# Refining a nanobody against an archaeal rhodanese-like protein

The surface covered by this nanobody is mostly helical, with loops at its edges. It mixes acidic and basic side chains with nonpolar ones, including a leucine and a tryptophan. It belongs to a rhodanese-like domain-containing protein from Candidatus Woesearchaeota archaeon.

Target sequence: MITKINVQEAKDLILKNKSKSDFVILDVRTMEEYNEEHIPSALNIDIRRDDFDEEIAKLNRKKTYLVHCHSGQRSSRAVELMEEWGFTKLYNVVGLLFGH

Starting nanobody sequence: QVQLQESGGGLVQAGGSLRLSCAASGRTSNFRTYAWFRQTPGKEREFVAAIVGSSDIILYADSVKGRLTISRGNAKNTVSLQMNVLKPDDTAVYYCAAADYEGYGFKYYWGQGTQVTVSS

Predicted starting complex, target first:
């Protein structure tokens, strides 16, 4: 199931779940974007890389994933793939998470 | 021009085995990712198994874990699904799919499907 959330909902969820090992923040932006600014503890898997599919396939599909990018377009494509492969607890962040 | 052809479907008694095969034609390089899906009438298509990327990471749906085995075939551009200890609930049309990842997502190429019927 994919739940679309806005930026404020995403921030609230991150704060609520910050110490839970079964909650993963997944940043699908480039490594350069991630290195410039990212949510602490977020996992970076760049959707543009040729090995994105292999990296997603390594993830535990039972966990909850909050998936974000810059504005929501890349993360929307990522959650479609993840849902197809049996990920069941997906949040798709739509909006500018880092502002500006 | 890419086409996928499934084979190996049929009627089998519960507890039996089938081996499905899928061959891709219309390109010379192997696909990096193959998957099997299945669909029963009136239901959405269900993921069954995938073999993913050049490192061959294997995924199974929980409903088939331990009974079904995906592998690349002996010939180029082929994939197989070994199906053991079949149950009536495994009755479905099985679809082969193949893809390479192209930044921003997959494009799957789909087979036409092969019927598997498991009688009680």
């Amino acid at each position: 199931m994919i739940t679309k959330i806005n930026v404020q909902e995403a921030k609230d969820l991150i704060l609520k779940n910050k110490s839970k090992s079964d909650f993963v923040i997944l940043d699908v932006r480039t490594m350069e974007e991630y290195n410039e600014e990212h949510i602490p503890s977020a996992l970076n898997i760049d959707i543009r890389r040729d090995d994105f599919d292999e990296e997603i396939a390594k993830l535990n599909r039972k966990k909850t994933y909050l998936v974000h990018c810059h504005s929501g377009q890349r993360s929307s494509r990522a959650v479609e793939l993840m849902e197809e492969w049996g990920f069941t607890k997906l949040y798709n962040v739509v909006g500018l998470l880092f502002g500006h | 021009q890419v086409q996928l052809q499934e084979s190996g479907g049929g009627l089998v008694q519960a507890g039996g085995s089938l081996r499905l095969s899928c061959a891709a034609s219309g390109r010379t390089s192997n696909f990096r990712t193959y998957a099997w899906f299945r669909q029963t009438p009136g239901k959405e298509r269900e993921f069954v198994a995938a073999i993913v990327g050049s490192s061959d990471i294997i995924l199974y749906a929980d409903s088939v874990k331990g009974r079904l085995t995906i592998s690349r075939g002996n010939a180029k551009n082929t994939v197989s699904l070994q199906m053991n200890v079949l149950k009536p609930d495994d009755t479905a049309v099985y679809y082969c799919a193949a893809a390479d990842y192209e930044g921003y997502g997959f494009k799957y190429y789909w087979g036409q499907g092969t019927q598997v019927t498991v009688s009680s």

All structures and binding outcomes here are computational predictions, not measurements. Residues are numbered sequentially along each chain, without an antibody numbering scheme.

Initially, the binder's first complementarity-determining region (CDR1) meets target D50, D53 and E54, while CDR2 lies across D53, E54, A57, K58 and W85. CDR3 stretches from target I47 to W85, and the framework reaches R61, E84 and W85. Every substitution is made in the binder, on the best sequence so far, called the working design.

## Design 1: T33R

With T33R, the complex is predicted to be far less stable. Binder T33 hydrogen-bonds to target D53, whereas the arginine variant has no reliable placement on the target. The long side chain may not fit where threonine sits.

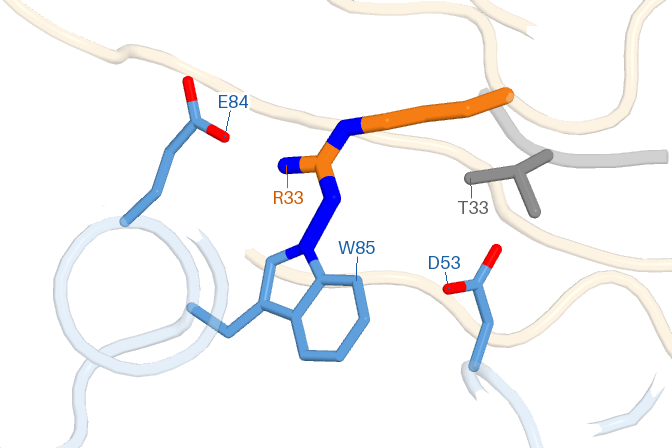
T33R near target D53, E84 and W85, with the old side chain gray, the new one orange and target residues blue. These views use one predicted model apiece and draw its polar contacts as dashes; the text counts only contacts that most of the models share.

## Design 2: I57W and F106L

Relative to the working design, I57W with F106L greatly weakens the predicted association. Binder I57 rests against target E54, A57 and K58, and binder F106 against D53, L81 and W85. No dependable complex emerges, and either change of shape could be responsible.

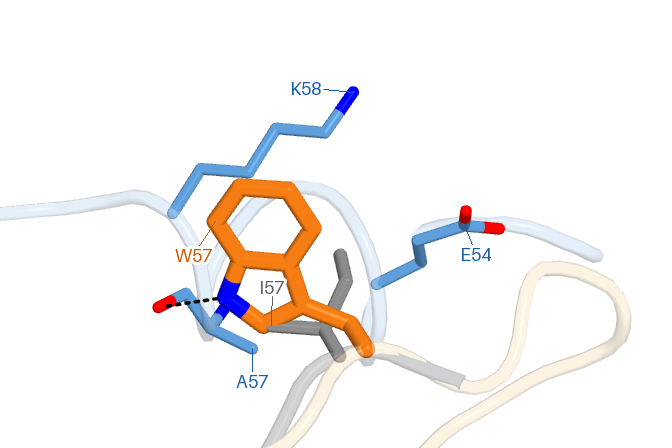
I57W beside target E54, A57 and K58.

## Design 3: G53S

G53S is expected to bind far more loosely than the working design. Binder G53 only grazes target E54, yet serine leaves the binding orientation uncertain. CDR2 may need glycine's small size or backbone freedom here.

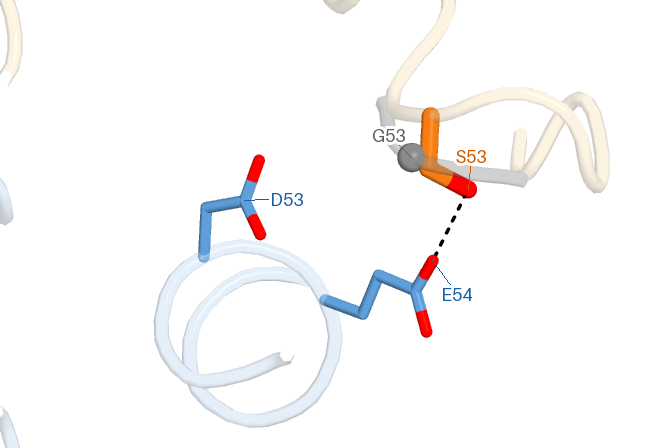
G53S beside target D53 and E54.

## Design 4: S54N and L59R

The S54N and L59R pair seems to hurt predicted binding badly. Binder S54 hydrogen-bonds to target E54, and binder L59 lies against A57 and W85. Arginine may suit that nonpolar patch poorly, but the variant cannot be placed reliably and the two effects cannot be separated.

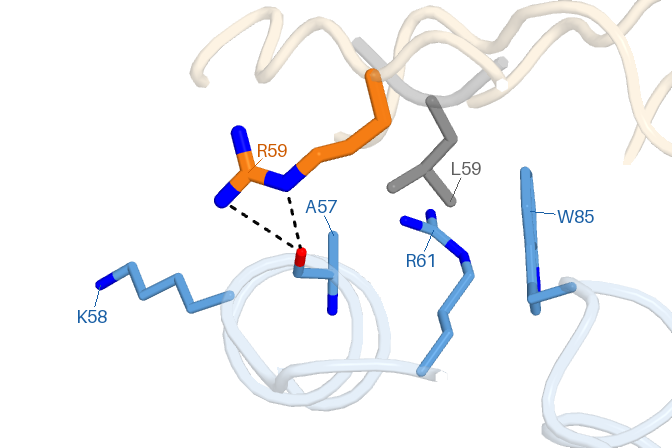
L59R with target A57, K58, R61 and W85.

## Design 5: F106K

The F106K mutant looks like a step backward in the predictions. Phenylalanine contacts target D53, L81 and W85, while lysine retains only L81. Binder Y101 also loses contact with target F52. A flexible, charged chain probably fills this space less well than a ring.

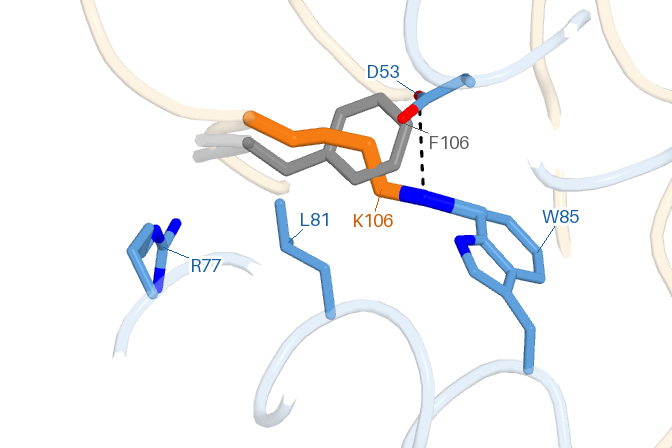
F106K among target D53, R77, L81 and W85.

## Design 6: L59A and G103K

If the binder acquires L59A and G103K, the modelled complex becomes less stable. Alanine gives up leucine's packing against target A57 and W85, while position 103 remains marginal to the interface. Despite new packing elsewhere, the hydrogen bonds from binder T33 to target D53 and binder Y60 to target R61 disappear. Neither substitution can be blamed alone.

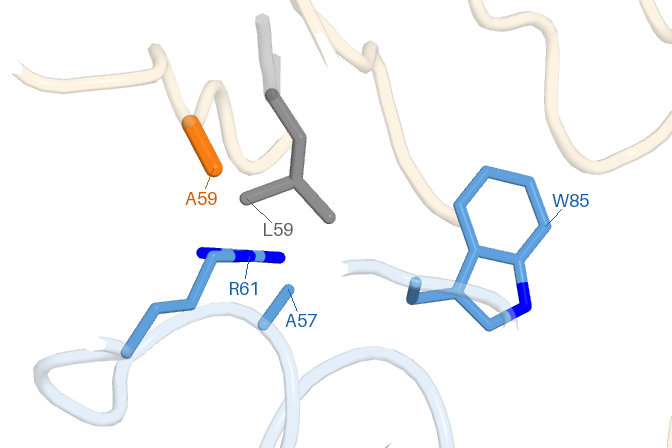
L59A near target A57, R61 and W85.

## Design 7: T33L and Y101S

Compared with the working design, T33L with Y101S sharply weakens the computed association, leaving no trustworthy arrangement. Leucine lacks threonine's hydroxyl for bonding to target D53. Serine removes a tyrosine that hydrogen-bonds to the target I47 backbone and nestles among I47, D50, F52 and D53. Either loss could matter.

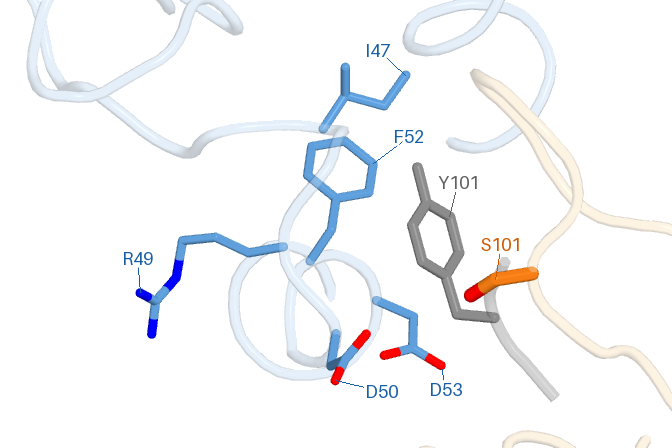
Y101S with target I47, R49, D50, F52 and D53.

## Design 8: S54N and I57M

S54N with I57M is predicted to bind much more loosely. Both original residues engage target E54, serine through hydrogen bonding and isoleucine through packing, and the variant finds no convincing position. S54N also appears in design 4, but neither design isolates it.

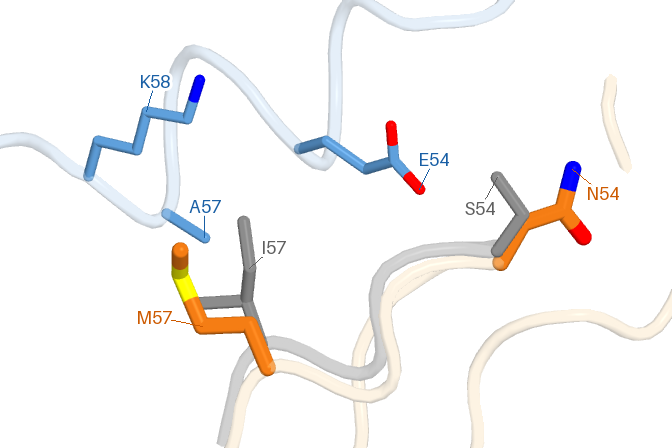
I57M and S54N beside target E54, A57 and K58.

## Design 9: Y108H

The Y108H substitution seems to hurt modelled binding. Histidine keeps the packing against target E84 and adds L81, but hydrogen-bonds to E84 instead of W85. Alongside some gains elsewhere, binder Y101 loses packing with target F52 and D53, and binder Y104 with R48. This CDR3 rearrangement may outweigh the gains.

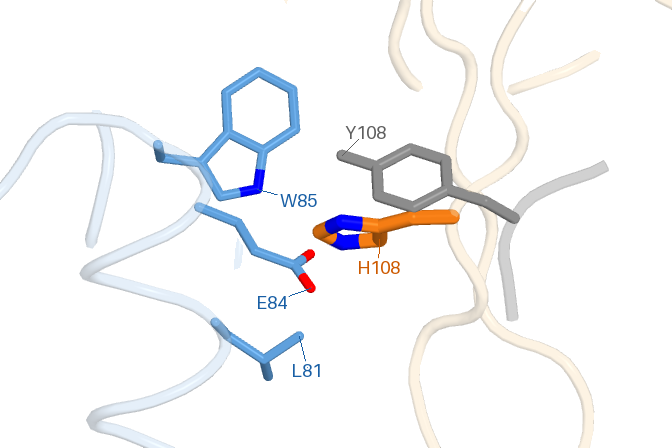
Y108H near target L81, E84 and W85.

## Design 10: R32I

As computed, R32I looks like a large step backward, with no well-defined binding mode. Binder R32 forms a salt bridge with target E54 and hydrogen-bonds to the D50 backbone. Isoleucine's side chain can do neither and probably suits this acidic patch poorly.

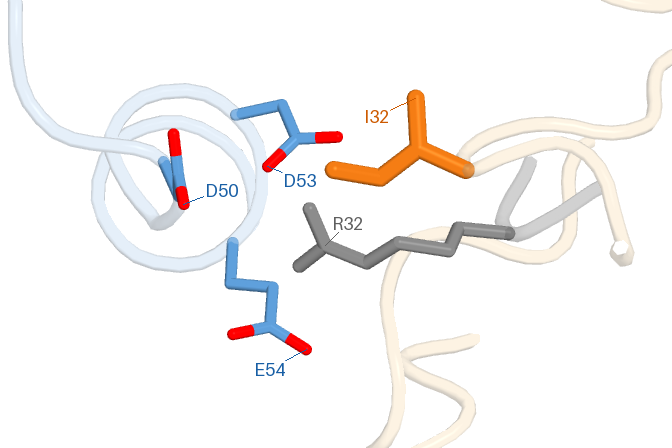
R32I, laid onto the earlier design's pose, near target D50, D53 and E54.

## Design 11: A99Y

With A99Y, the complex is predicted to be far more stable. Alanine makes no persistent contact, whereas tyrosine packs against target L81 and hydrogen-bonds to E84. Its ring and hydroxyl apparently match these adjacent nonpolar and acidic groups.

Binder T33 also gains packing with target W85, binder F106 reaches F52, and binder Y104 bonds to Q73, although binder Y108 loses its hydrogen bond to W85. A99Y is carried forward into the working design.

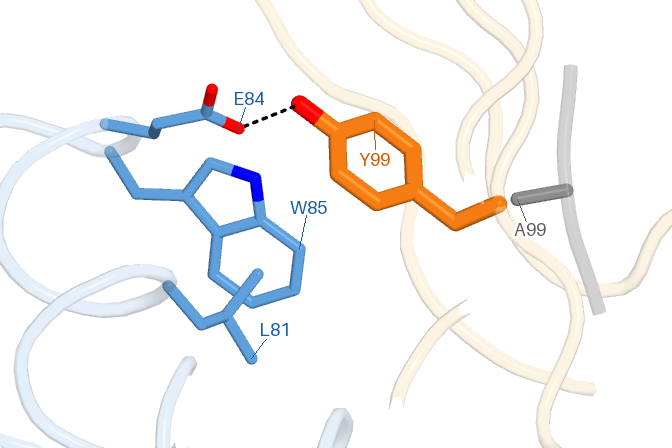
A99Y beside target L81, E84 and W85.

## Design 12: T33S and G53I

Relative to the new working design, T33S with G53I greatly weakens the predicted association, and placement becomes unreliable. Serine trims a threonine that contacts target D53 and W85, while isoleucine adds bulk where glycine skims D53 and E54. Losing glycine would fit design 3, but T33S may contribute.

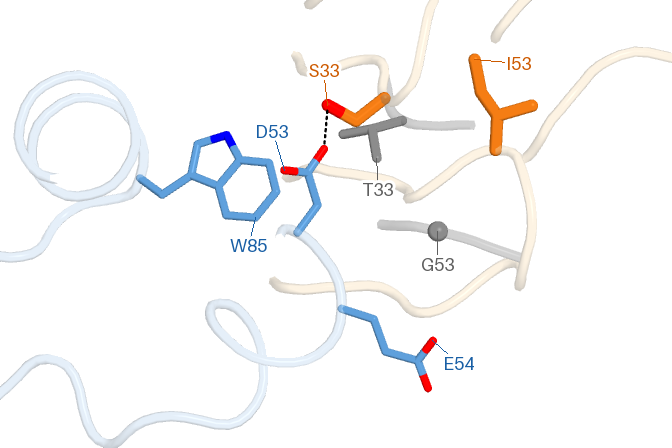
T33S and G53I with target D53, E54 and W85.

## Design 13: S54R and Y99V

S54R with Y99V is expected to bind more loosely. Arginine keeps the backbone hydrogen bond to target E54 and adds a salt bridge to D50, but binder R32 loses its bridge to E54. Valine forfeits tyrosine's contacts with target L81 and E84, a plausible cost given design 11.

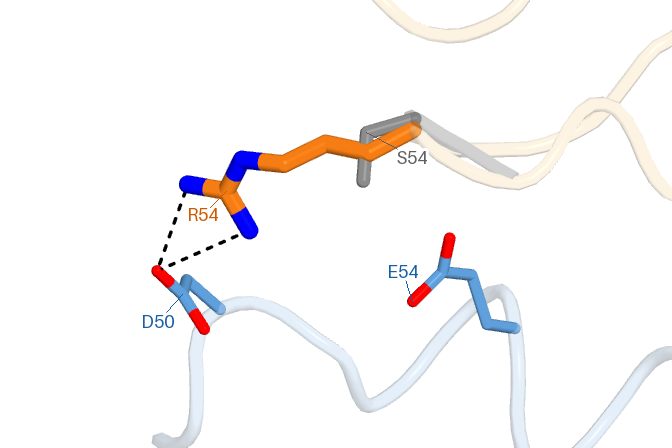
S54R near target D50 and E54.

## Design 14: F106N

The F106N substitution appears to hurt predicted binding. Phenylalanine now packs against target F52 and L81, with its backbone bonding to R77, whereas asparagine makes no lasting contact. Together with F106K, this suggests that the site prefers a large nonpolar group.

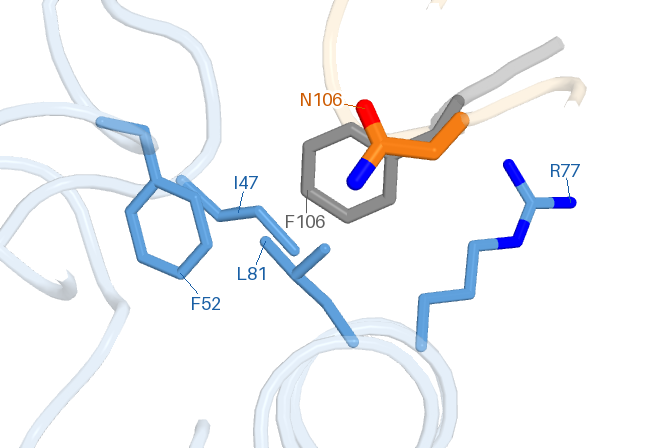
F106N among target I47, F52, R77 and L81.

## Design 15: S54V and Y101K

The mutant combining S54V and Y101K looks like an improvement in the predictions. Valine loses serine's side-chain hydrogen bond to target E54 but keeps the backbone one. Lysine exchanges tyrosine's contacts with target D53 for hydrogen bonds to the backbone of I47, R48 and R49, whose carbonyls plausibly suit its ammonium group.

Binder Y99 also gains packing with target D53, and binder Y104 with I47. Both substitutions enter the working design, their separate contributions unknown.

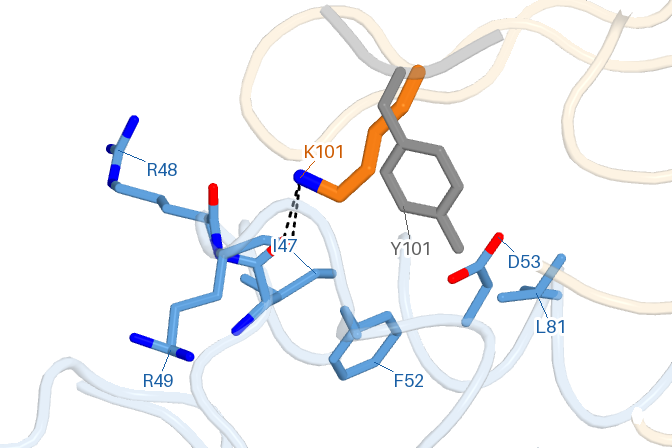
Y101K with target I47, R48, R49, F52, D53 and L81.

## Design 16: G103S

If the binder acquires G103S, the modelled complex stays about as stable as before. Serine, like glycine, only brushes target I47 and R48, and contacts gained and lost elsewhere may balance. The working design keeps glycine.

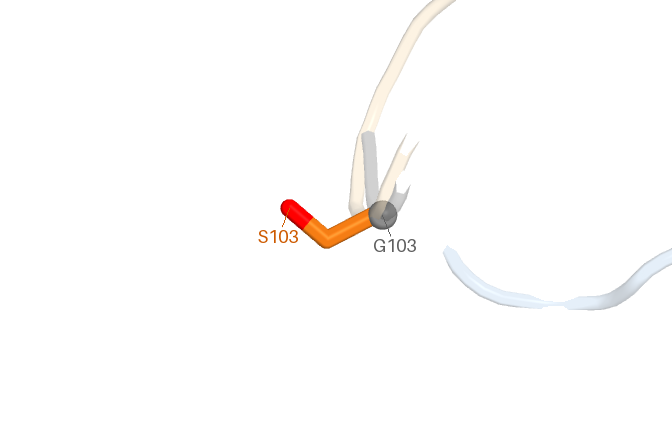
G103S, with no target residue close enough to be drawn.

## Design 17: R32D and V52K

Against the working design, R32D with V52K severely weakens the computed association and yields no credible complex. Aspartate puts negative charge where arginine pairs with target D53 and E54. Lysine replaces a compact valine tucked against D53, E54, A57 and W85. Repulsion and crowding are both possible causes.

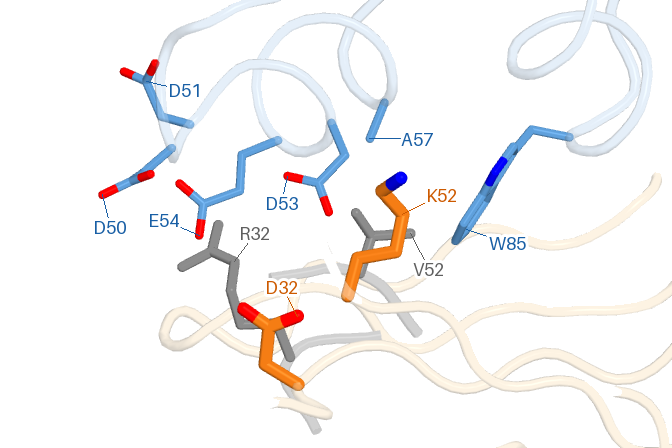
V52K and R32D near target D50, D53, E54, A57 and W85.

## Design 18: L59F

L59F is predicted to bind more loosely than the working design. Both side chains contact target A57, R61 and W85, although binder Y99 loses its packing with D53. The contacts do not clearly explain the result.

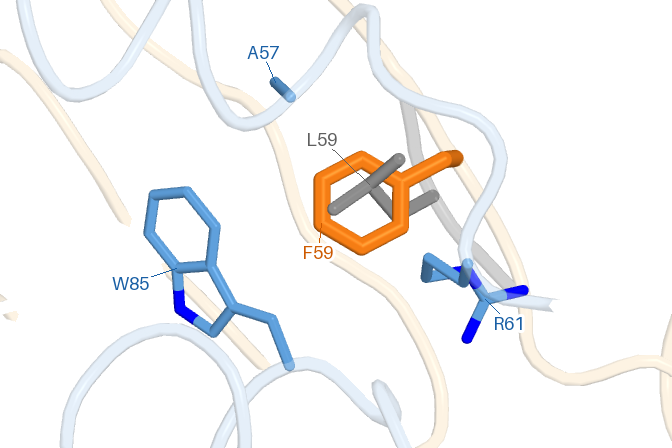
L59F beside target A57, R61 and W85.

## Design 19: Y108R

The Y108R substitution seems to help predicted binding. Tyrosine by now only grazes target L81, E84 and W85, whereas arginine packs against E84 and forms a salt bridge with it. Binder Y99 also gains contacts with E84, and binder T33 with W85.

These gains apparently outweigh the loss of binder R32's bonds to target D50 and E54, and of binder R45's salt bridge to E84. Y108R is kept.

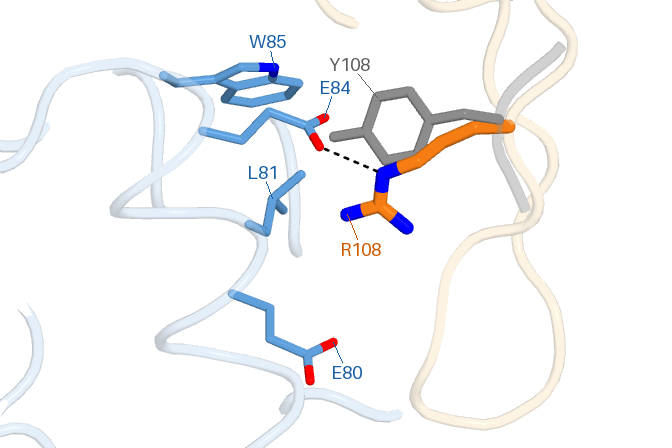
Y108R with target E80, L81, E84 and W85.

## The final design: S54V, A99Y, Y101K and Y108R

Design 19 is the best overall and is predicted to bind far better than the starting nanobody.

Final sequence: QVQLQESGGGLVQAGGSLRLSCAASGRTSNFRTYAWFRQTPGKEREFVAAIVGVSDIILYADSVKGRLTISRGNAKNTVSLQMNVLKPDDTAVYYCAAYDKEGYGFKRYWGQGTQVTVSS

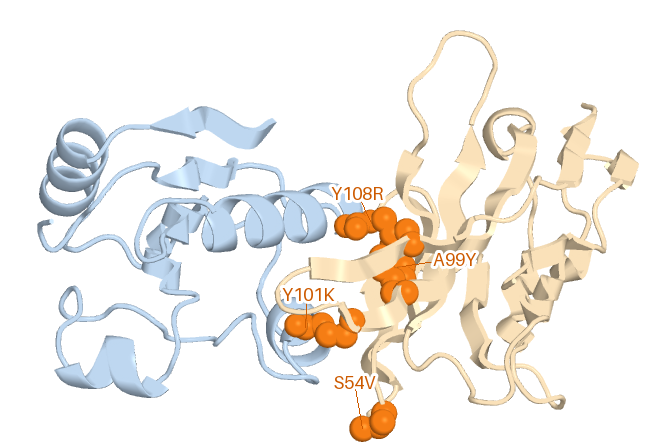
The whole final complex, with the target pale blue, the binder pale orange and side chains that differ from the start as orange spheres.

## What this target wants from a binder

The predictions favor a CDR3 that combines packing around target L81 with polar bonds to E84 and W85. Tyrosine at binder position 99 supplies both and gives the largest gain. Arginine at 108 complements the charge of E84, and phenylalanine at 106 covers target F52, D53 and L81. Binder K101, favored together with V54, bonds to the target I47 backbone, while binder Y104 rests against I47, R74 and R77.

Around target D53, E54 and A57, the favored design keeps hydrogen-bonding side chains at binder T33 and S55, glycine at 53, and aliphatic packing from V52, I57 and L59. Framework residues F37 and F47 cover target E84 and W85, and binder Y60 and D62 engage R61 and K62. Several of these roles rest only on modelled contacts or paired substitutions.

The predictions disfavor arginine at binder position 33, replacing glycine at 53, phenylalanine at 59, lysine or asparagine at 106, and histidine at 108. They also argue against a nonpolar or acidic replacement for binder R32, although its original contacts do not persist in the final complex.